Biochemist: What is the target, and where does the binder sit?

Structural biologist: It is a DRTGG domain-containing protein from Erysipelotrichaceae, possibly just one domain. The binder, a nanobody, is modelled against a largely helical surface and its neighbouring loops. All structures and binding effects here, however plausible, are computed rather than measured.

Biochemist: The target sequence is: MRADEITGAVHAVTLHTADAGWKEKEYSAAFATDLMSDALAMIQKSPESTVLITGLCNAQVLRTAEMLDVNLVIIVRGKHLSDLDLSIADEMNISLFSTDLTMYETCGILYEKGLHGI

The starting nanobody, our first reference, numbered sequentially rather than by an antibody scheme, is: QVQLQESGGGTVQPGGSLKLSCSAAPEYFSRLVLSGWFRQAPGQEREFVAGILSVNGKTYYADSVKGRFTISRDNAMNAVYLQMNSVKAEDTAVYYCAALSKDDTEYNDDLYAYWGQGTQVTVSS

Co-folded model of the target and the binder:
């Protein structure tokens, strides 16, 4: 599933995109968590094609994504990052989006469209 | 609780080598997802040195130590190591082992929840 199909499906707004060509990147799995320790433990196979879905909206999310080589993050419940945190995302080459949907709604829509779990 | 034990600190000449160790009890070590080293010189803030991710073995280094220091993980010994080569006077600091367990729900901004007591490394002629 392409990044632009994923973000369009959940009506996400752009917070940051670092790479030209982010829209065409293909994703095969998603993982949803509010615990970055769980993300670090569970995202093993193909992190570069795994979407991280979270209700956390802070630098810890960006740090976790960088460490895992996860490059697409969807923040749920309409939260926003500070300008300082967004500048960190640019240095890390992470595409970051926000949706007004809840985590369950976001996961449900994407799963129904064939983006399954890790 | 996870208890991290550092060892291997001491005095070393410029250009020399030193190996630091950080260990935990096997039942805690097997649950660590992120391990690393920080350092603090007198009058300075604690700074990141190196980290290793358990899930895939990826390593991370501060620019100031790239090519000179190597972090590694030994599951059989329940330990994380910092091999310090080509040491410089500016490497003089207290070195802290740090870790994150997969069970942690609270951690600092760098994702670390547990800290060792520190081991002194002194680089002097």
């Amino acid at each position: 599933m392409r990044a632009d199909e994923i973000t369009g499906a959940v009506h996400a707004v752009t917070l940051h995109t670092a790479d030209a060509g982010w829209k065409e990147k293909e994703y095969s799995a998603a993982f949803a968590t509010d615990l970055m320790s769980d993300a670090l433990a569970m995202i093993q196979k193909s992190p570069e094609s795994t979407v991280l879905i979270t209700g956390l909206c802070n630098a810890q999310v960006l740090r976790t994504a960088e460490m895992l080589d996860v490059n697409l993050v969807i923040i749920v419940r309409g939260k926003h990052l500070s300008d300082l945190d967004l500048s960190i995302a640019d240095e890390m080459n992470i595409s970051l989006f926000s949706t007004d949907l809840t985590m369950y709604e976001t996961c449900g829509i994407l799963y129904e469209k064939g983006l399954h779990g890790i | 609780q996870v208890q991290l034990q550092e060892s291997g600190g001491g005095t070393v000449q410029p250009g020399g080598s030193l190996k630091l160790s950080c260990s935990a009890a096997p039942e805690y070590f097997s649950r660590l997802v992120l391990s690393g080293w920080f350092r603090q010189a007198p009058g300075q803030e604690r700074e990141f040195v190196a980290g290793i991710l358990s899930v895939n073995g990826k390593t991370y280094y501060a620019d100031s130590v790239k090519g000179r220091f190597t972090i590694s993980r030994d599951n059989a010994m329940n330990a994380v190591y910092l091999q310090m080569n080509s040491v410089k006077a500016e490497d003089t600091a207290v070195y802290y082992c740090a870790a994150l367990s997969k069970d942690d729900t609270e951690y600092n901004d760098d994702l670390y929840a547990y800290w060792g007591q520190g081991t002194q490394v002194t680089v002097s002629s």

Is N108G, in CDR3, a favourable change for binding?

Structural biologist: Yes, it is predicted to be favourable, and becomes the reference. Both residues hydrogen-bond through their backbone to target Q60, so the side chain seems dispensable. Glycine may ease the loop's conformation, though the contacts don't explain the gain.

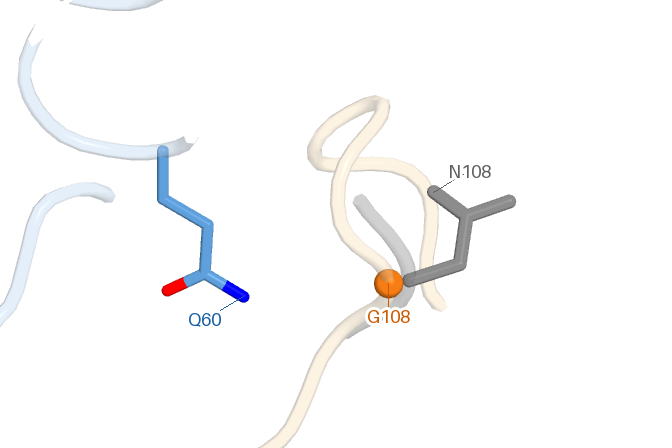
N108G beside target Q60, with the old side chain gray, the new one orange and target residues blue. The close-ups each come from a single predicted structure, whose polar contacts are dashed; the text goes by what most predictions agree on, which may be fewer bonds.

Biochemist: Does the V55G mutant, in CDR2, bind less well than the reference?

Structural biologist: No, about as well in the prediction, so we keep valine. It rests against target Q44, which glycine hardly reaches, suggesting that contact contributes little.

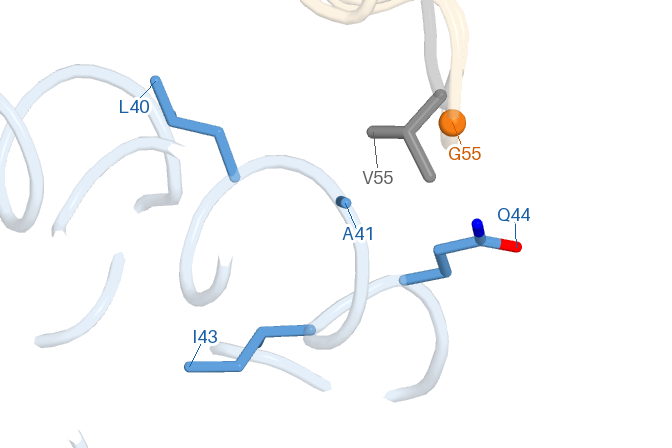
V55G with target L40, A41, I43 and Q44.

Biochemist: Does L100Y, in CDR3, reduce affinity?

Structural biologist: Yes, predicted affinity falls sharply. Leucine lies against target S37, whereas the mutant cannot be placed reliably. The larger ring probably lacks room.

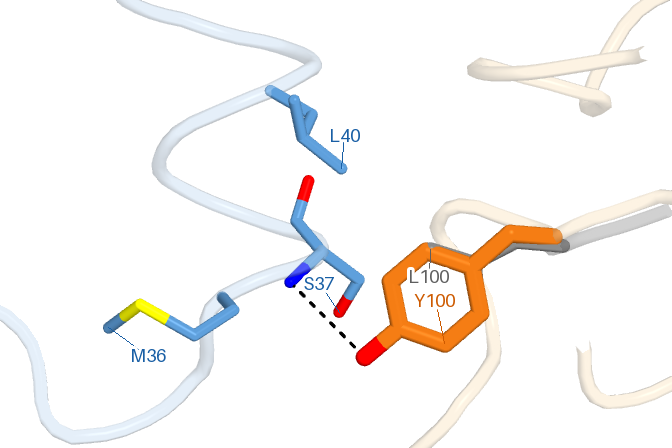
L100Y with target M36, S37 and L40.

Biochemist: I'm worried T105D, also in CDR3, might wreck binding. Should I be?

Structural biologist: No, it seems to leave predicted binding alone. Aspartate touches target L35 as threonine does, so the charge appears tolerated. Threonine stays.

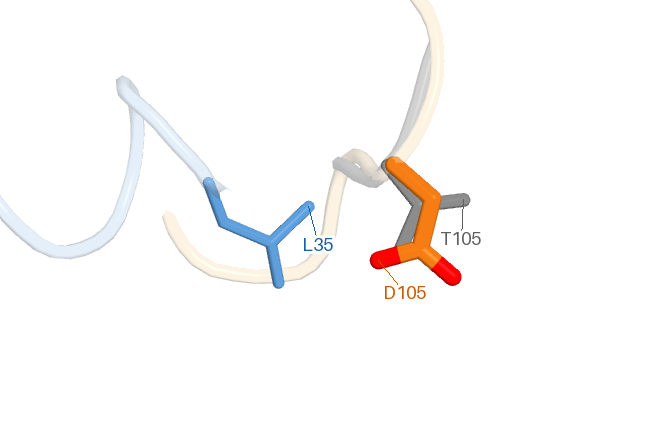
T105D beside target L35.

Biochemist: Is L34F, in CDR1, favourable?

Structural biologist: No, the prediction is strongly unfavourable. Leucine meets target M67, and with phenylalanine no convincing complex emerges. Both are hydrophobic, so shape or bulk may be the problem.

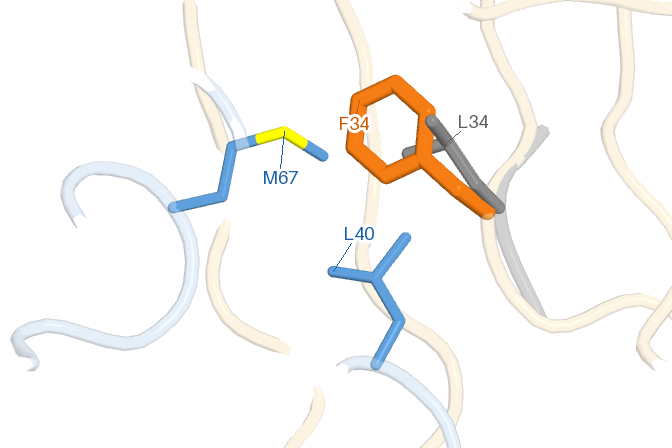
L34F with target L40 and M67.

Biochemist: Does the Y60L mutant, in CDR2, bind less well?

Structural biologist: No, it is predicted to bind far better, and becomes the reference. Tyrosine touches target M67 and hydrogen-bonds to its backbone. Leucine gives up that bond but nestles against both E66 and M67. Elsewhere, binder L53 reaches target L68, binder Y107 reaches L35, and binder N56 hydrogen-bonds to the Q44 backbone. The smaller hydrophobe may let the whole interface settle.

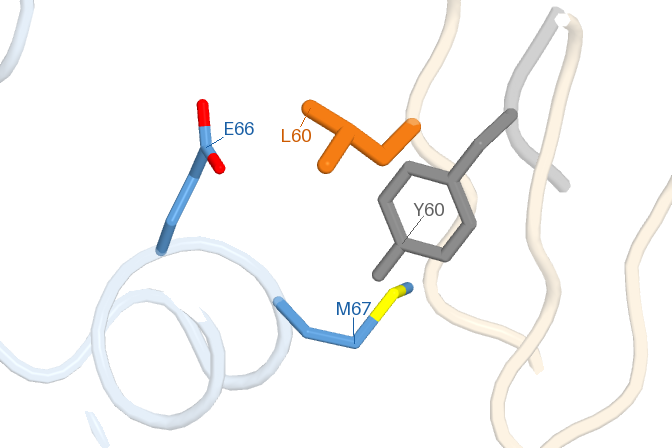
Y60L with target E66 and M67.

Biochemist: Does V33I, in CDR1, reduce affinity?

Structural biologist: No, predicted affinity holds steady, so valine stays. Isoleucine keeps valine's contact with target A41 and adds S37, while binder K58 picks up target L68. Extra contact need not bring a gain.

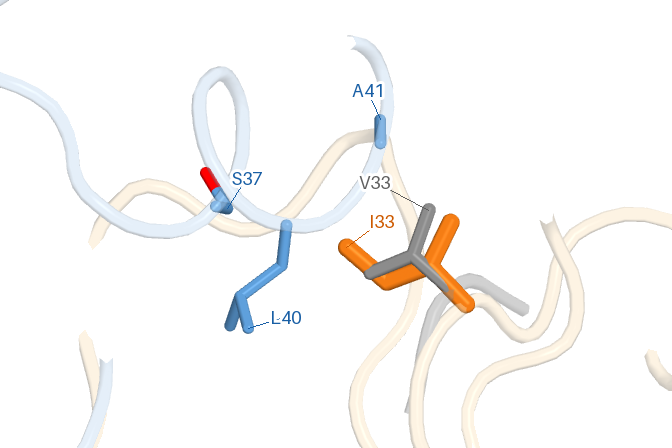
V33I with target S37, L40 and A41.

Biochemist: Should I worry about L34P?

Structural biologist: Yes, binding is predicted to worsen greatly. Leucine's contact with target M67 gives way to an uncertain binding mode. Proline is shorter, lacks a backbone NH and could distort the local structure. Like phenylalanine, it seems a poor match for leucine's shape.

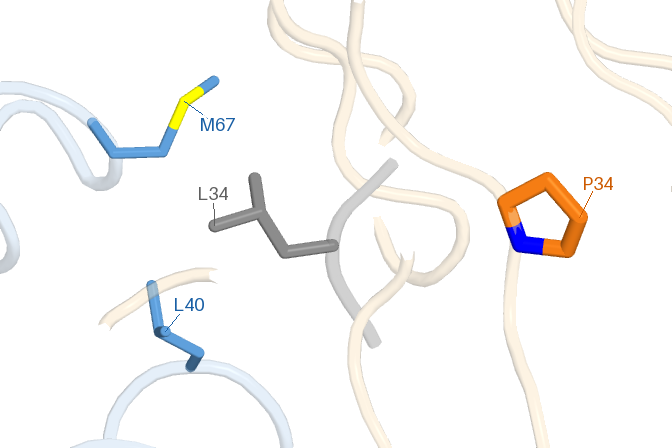
L34P, laid onto the earlier design's pose, with target L40 and M67.

Biochemist: Is L60S favourable?

Structural biologist: No, it is predicted to be very unfavourable. Serine loses target E66 and only grazes M67. Binder L34 also loses M67, L53 loses target L40, and N56 loses its bond to Q44. Binder V33 gains L40 and K58 bonds to the M67 backbone, apparently without compensating. A small polar side chain seems unable to support this patch.

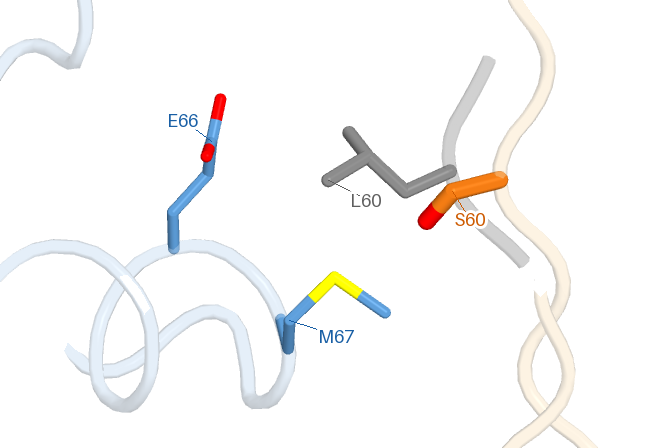
L60S with target E66 and M67.

Biochemist: Does the V33M mutant bind less well?

Structural biologist: Yes, far less well in the model. Valine sits against target A41, but methionine yields no dependable placement. Its longer chain may crowd that helix.

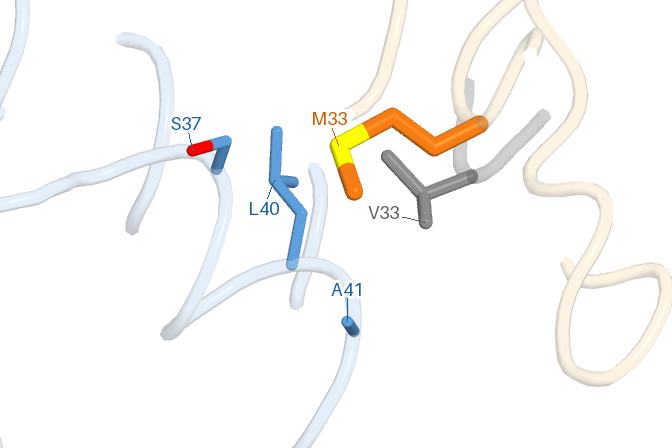
V33M with target S37, L40 and A41.

Biochemist: Does V33M+T59V reduce affinity?

Structural biologist: Yes, predicted affinity drops steeply. Here methionine extends beyond target A41 to S37 and L40, while CDR2 position 59 only skims M67 with either residue. Binder K58 gains target L68, but L53 loses it, and N56 loses its Q44 bond. V33M fares poorly alone, so it is the likely cause, and T59V offers no rescue.

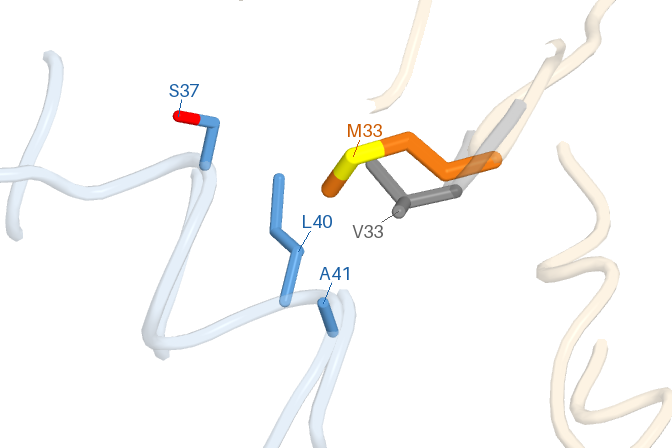
V33M in the double mutant, with target S37, L40 and A41.

Biochemist: Might Y107L, in CDR3, wreck binding?

Structural biologist: No, predicted binding hardly changes, and tyrosine stays. Leucine still touches target M36 and Q60 and keeps its backbone bond to Q60. It loses L35 and the hydrogen bond to the M36 backbone, and binder G108 loses its Q60 bond. Hydrophobic contact may matter more here than the hydroxyl.

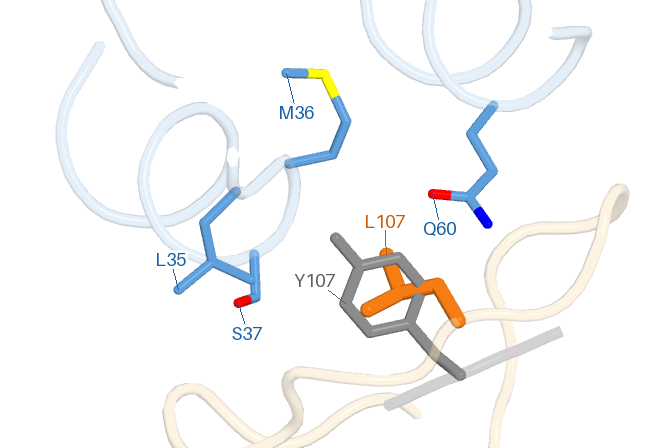
Y107L with target L35, M36, S37 and Q60.

Biochemist: Is V33F favourable?

Structural biologist: No, it is computed to be highly unfavourable. Valine's fit against target A41 is replaced by an unresolved complex. Alongside isoleucine and methionine, this suggests room only for compact, beta-branched side chains.

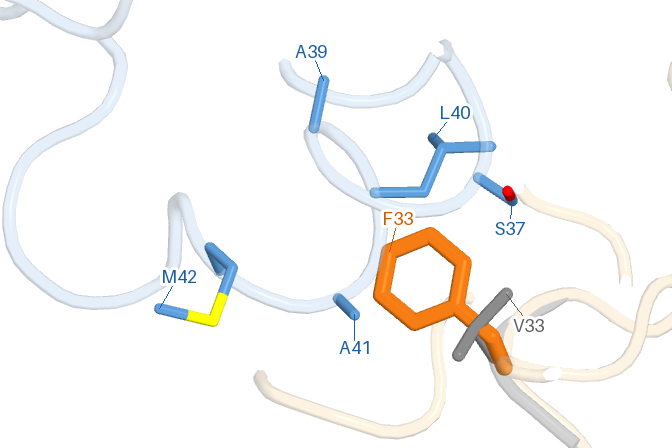
V33F, laid onto the earlier design's pose, with target S37, A39, L40, A41 and M42.

Biochemist: Does the L60G mutant bind less well?

Structural biologist: Yes, much less well by prediction. Leucine covers target E66 and M67, whereas glycine makes no lasting contact, and binder N56 again loses its Q44 bond. Given tyrosine and serine too, a medium-sized hydrophobe seems to fit best.

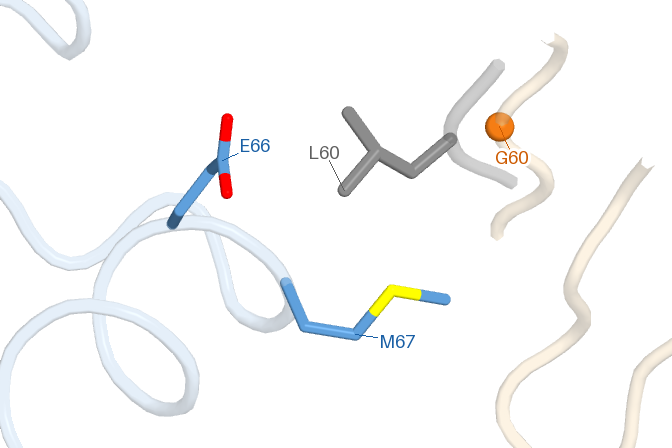
L60G with target E66 and M67.

Biochemist: Does Y107F reduce affinity?

Structural biologist: No, predicted affinity rises, making this the reference. Phenylalanine gives up target L35 and the bond to the M36 backbone, but still touches M36 and Q60, keeps its backbone bond to Q60 and adds S37. Binder V55 gains a backbone bond to target Q44. The ring may fill this spot better than leucine, without a hydroxyl to accommodate.

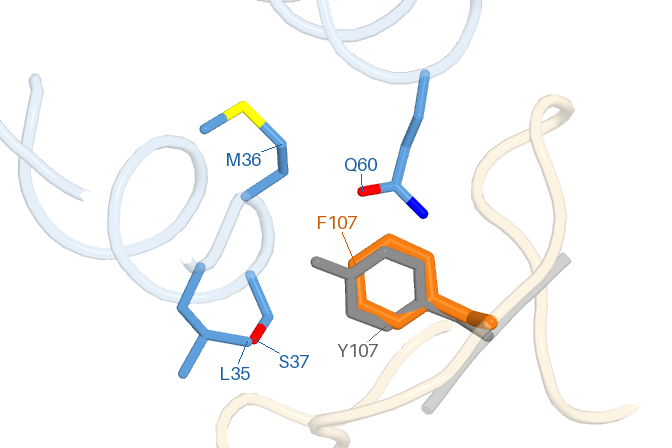
Y107F with target L35, M36, S37 and Q60.

Biochemist: Should I worry about V55G+K102I?

Structural biologist: No, the pair should enhance predicted binding, and both edits are kept. Glycine surrenders valine's contacts with target A41 and Q44, including the backbone bond, and merely brushes Q44, while binder N56 now leans against it. In CDR3, K102 lightly touches target S37 and D38, and isoleucine does likewise, adding A41. V55G alone is neutral on an earlier reference, but K102I is never tried alone, so neither can take the credit. The contacts offer no clear explanation.

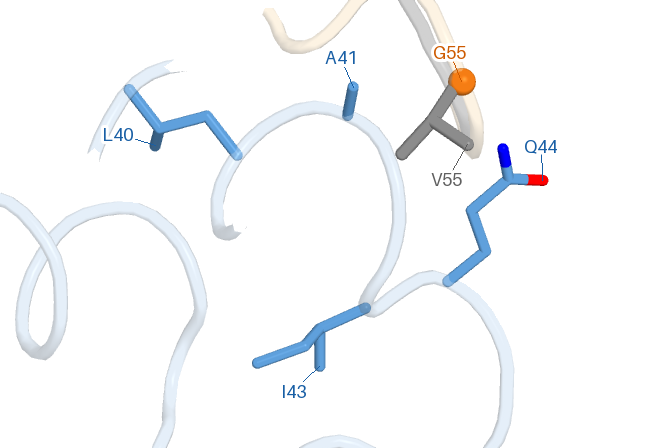
V55G in the double mutant, with target L40, A41, I43 and Q44.

Biochemist: Which design comes out best overall?

Structural biologist: The one carrying V55G+Y60L+K102I+Y107F+N108G. It is predicted to bind far better than the start, with a confidently modelled interface.

Its sequence is: QVQLQESGGGTVQPGGSLKLSCSAAPEYFSRLVLSGWFRQAPGQEREFVAGILSGNGKTLYADSVKGRFTISRDNAMNAVYLQMNSVKAEDTAVYYCAALSIDDTEFGDDLYAYWGQGTQVTVSS

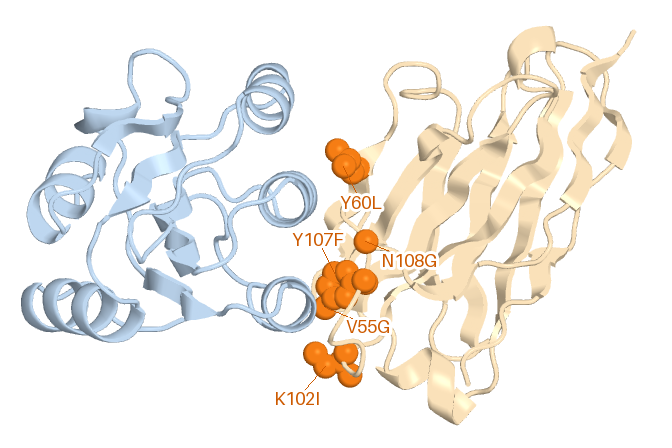
The whole final complex, target pale blue and binder pale orange, with side chains that differ from the start as orange spheres.

Biochemist: So what does this target want from a binder?

Structural biologist: The predictions favour closely fitted hydrophobes. Binder L34, L53 and L60 surround target M67, with leucine at 60 giving the largest gain. Position 33 suits valine or isoleucine against target A41, position 100 suits leucine against S37, and position 107 prefers phenylalanine against M36, S37 and Q60. Glycine is favoured at 108, where the backbone makes the bond to Q60.

Binder N56 bonding to the Q44 backbone, K58 forming a salt bridge with D69, D104 bonding to S37, and L111 lying against Q60, R63 and T64 complete the main contacts, though no edit tests them. Positions 55 and 105 look more forgiving.

The predictions argue against methionine or phenylalanine at 33, phenylalanine or proline at 34, tyrosine at 100, and serine or glycine at 60. They also favour dropping the tyrosines at 60 and 107, despite the hydrogen bonds those make.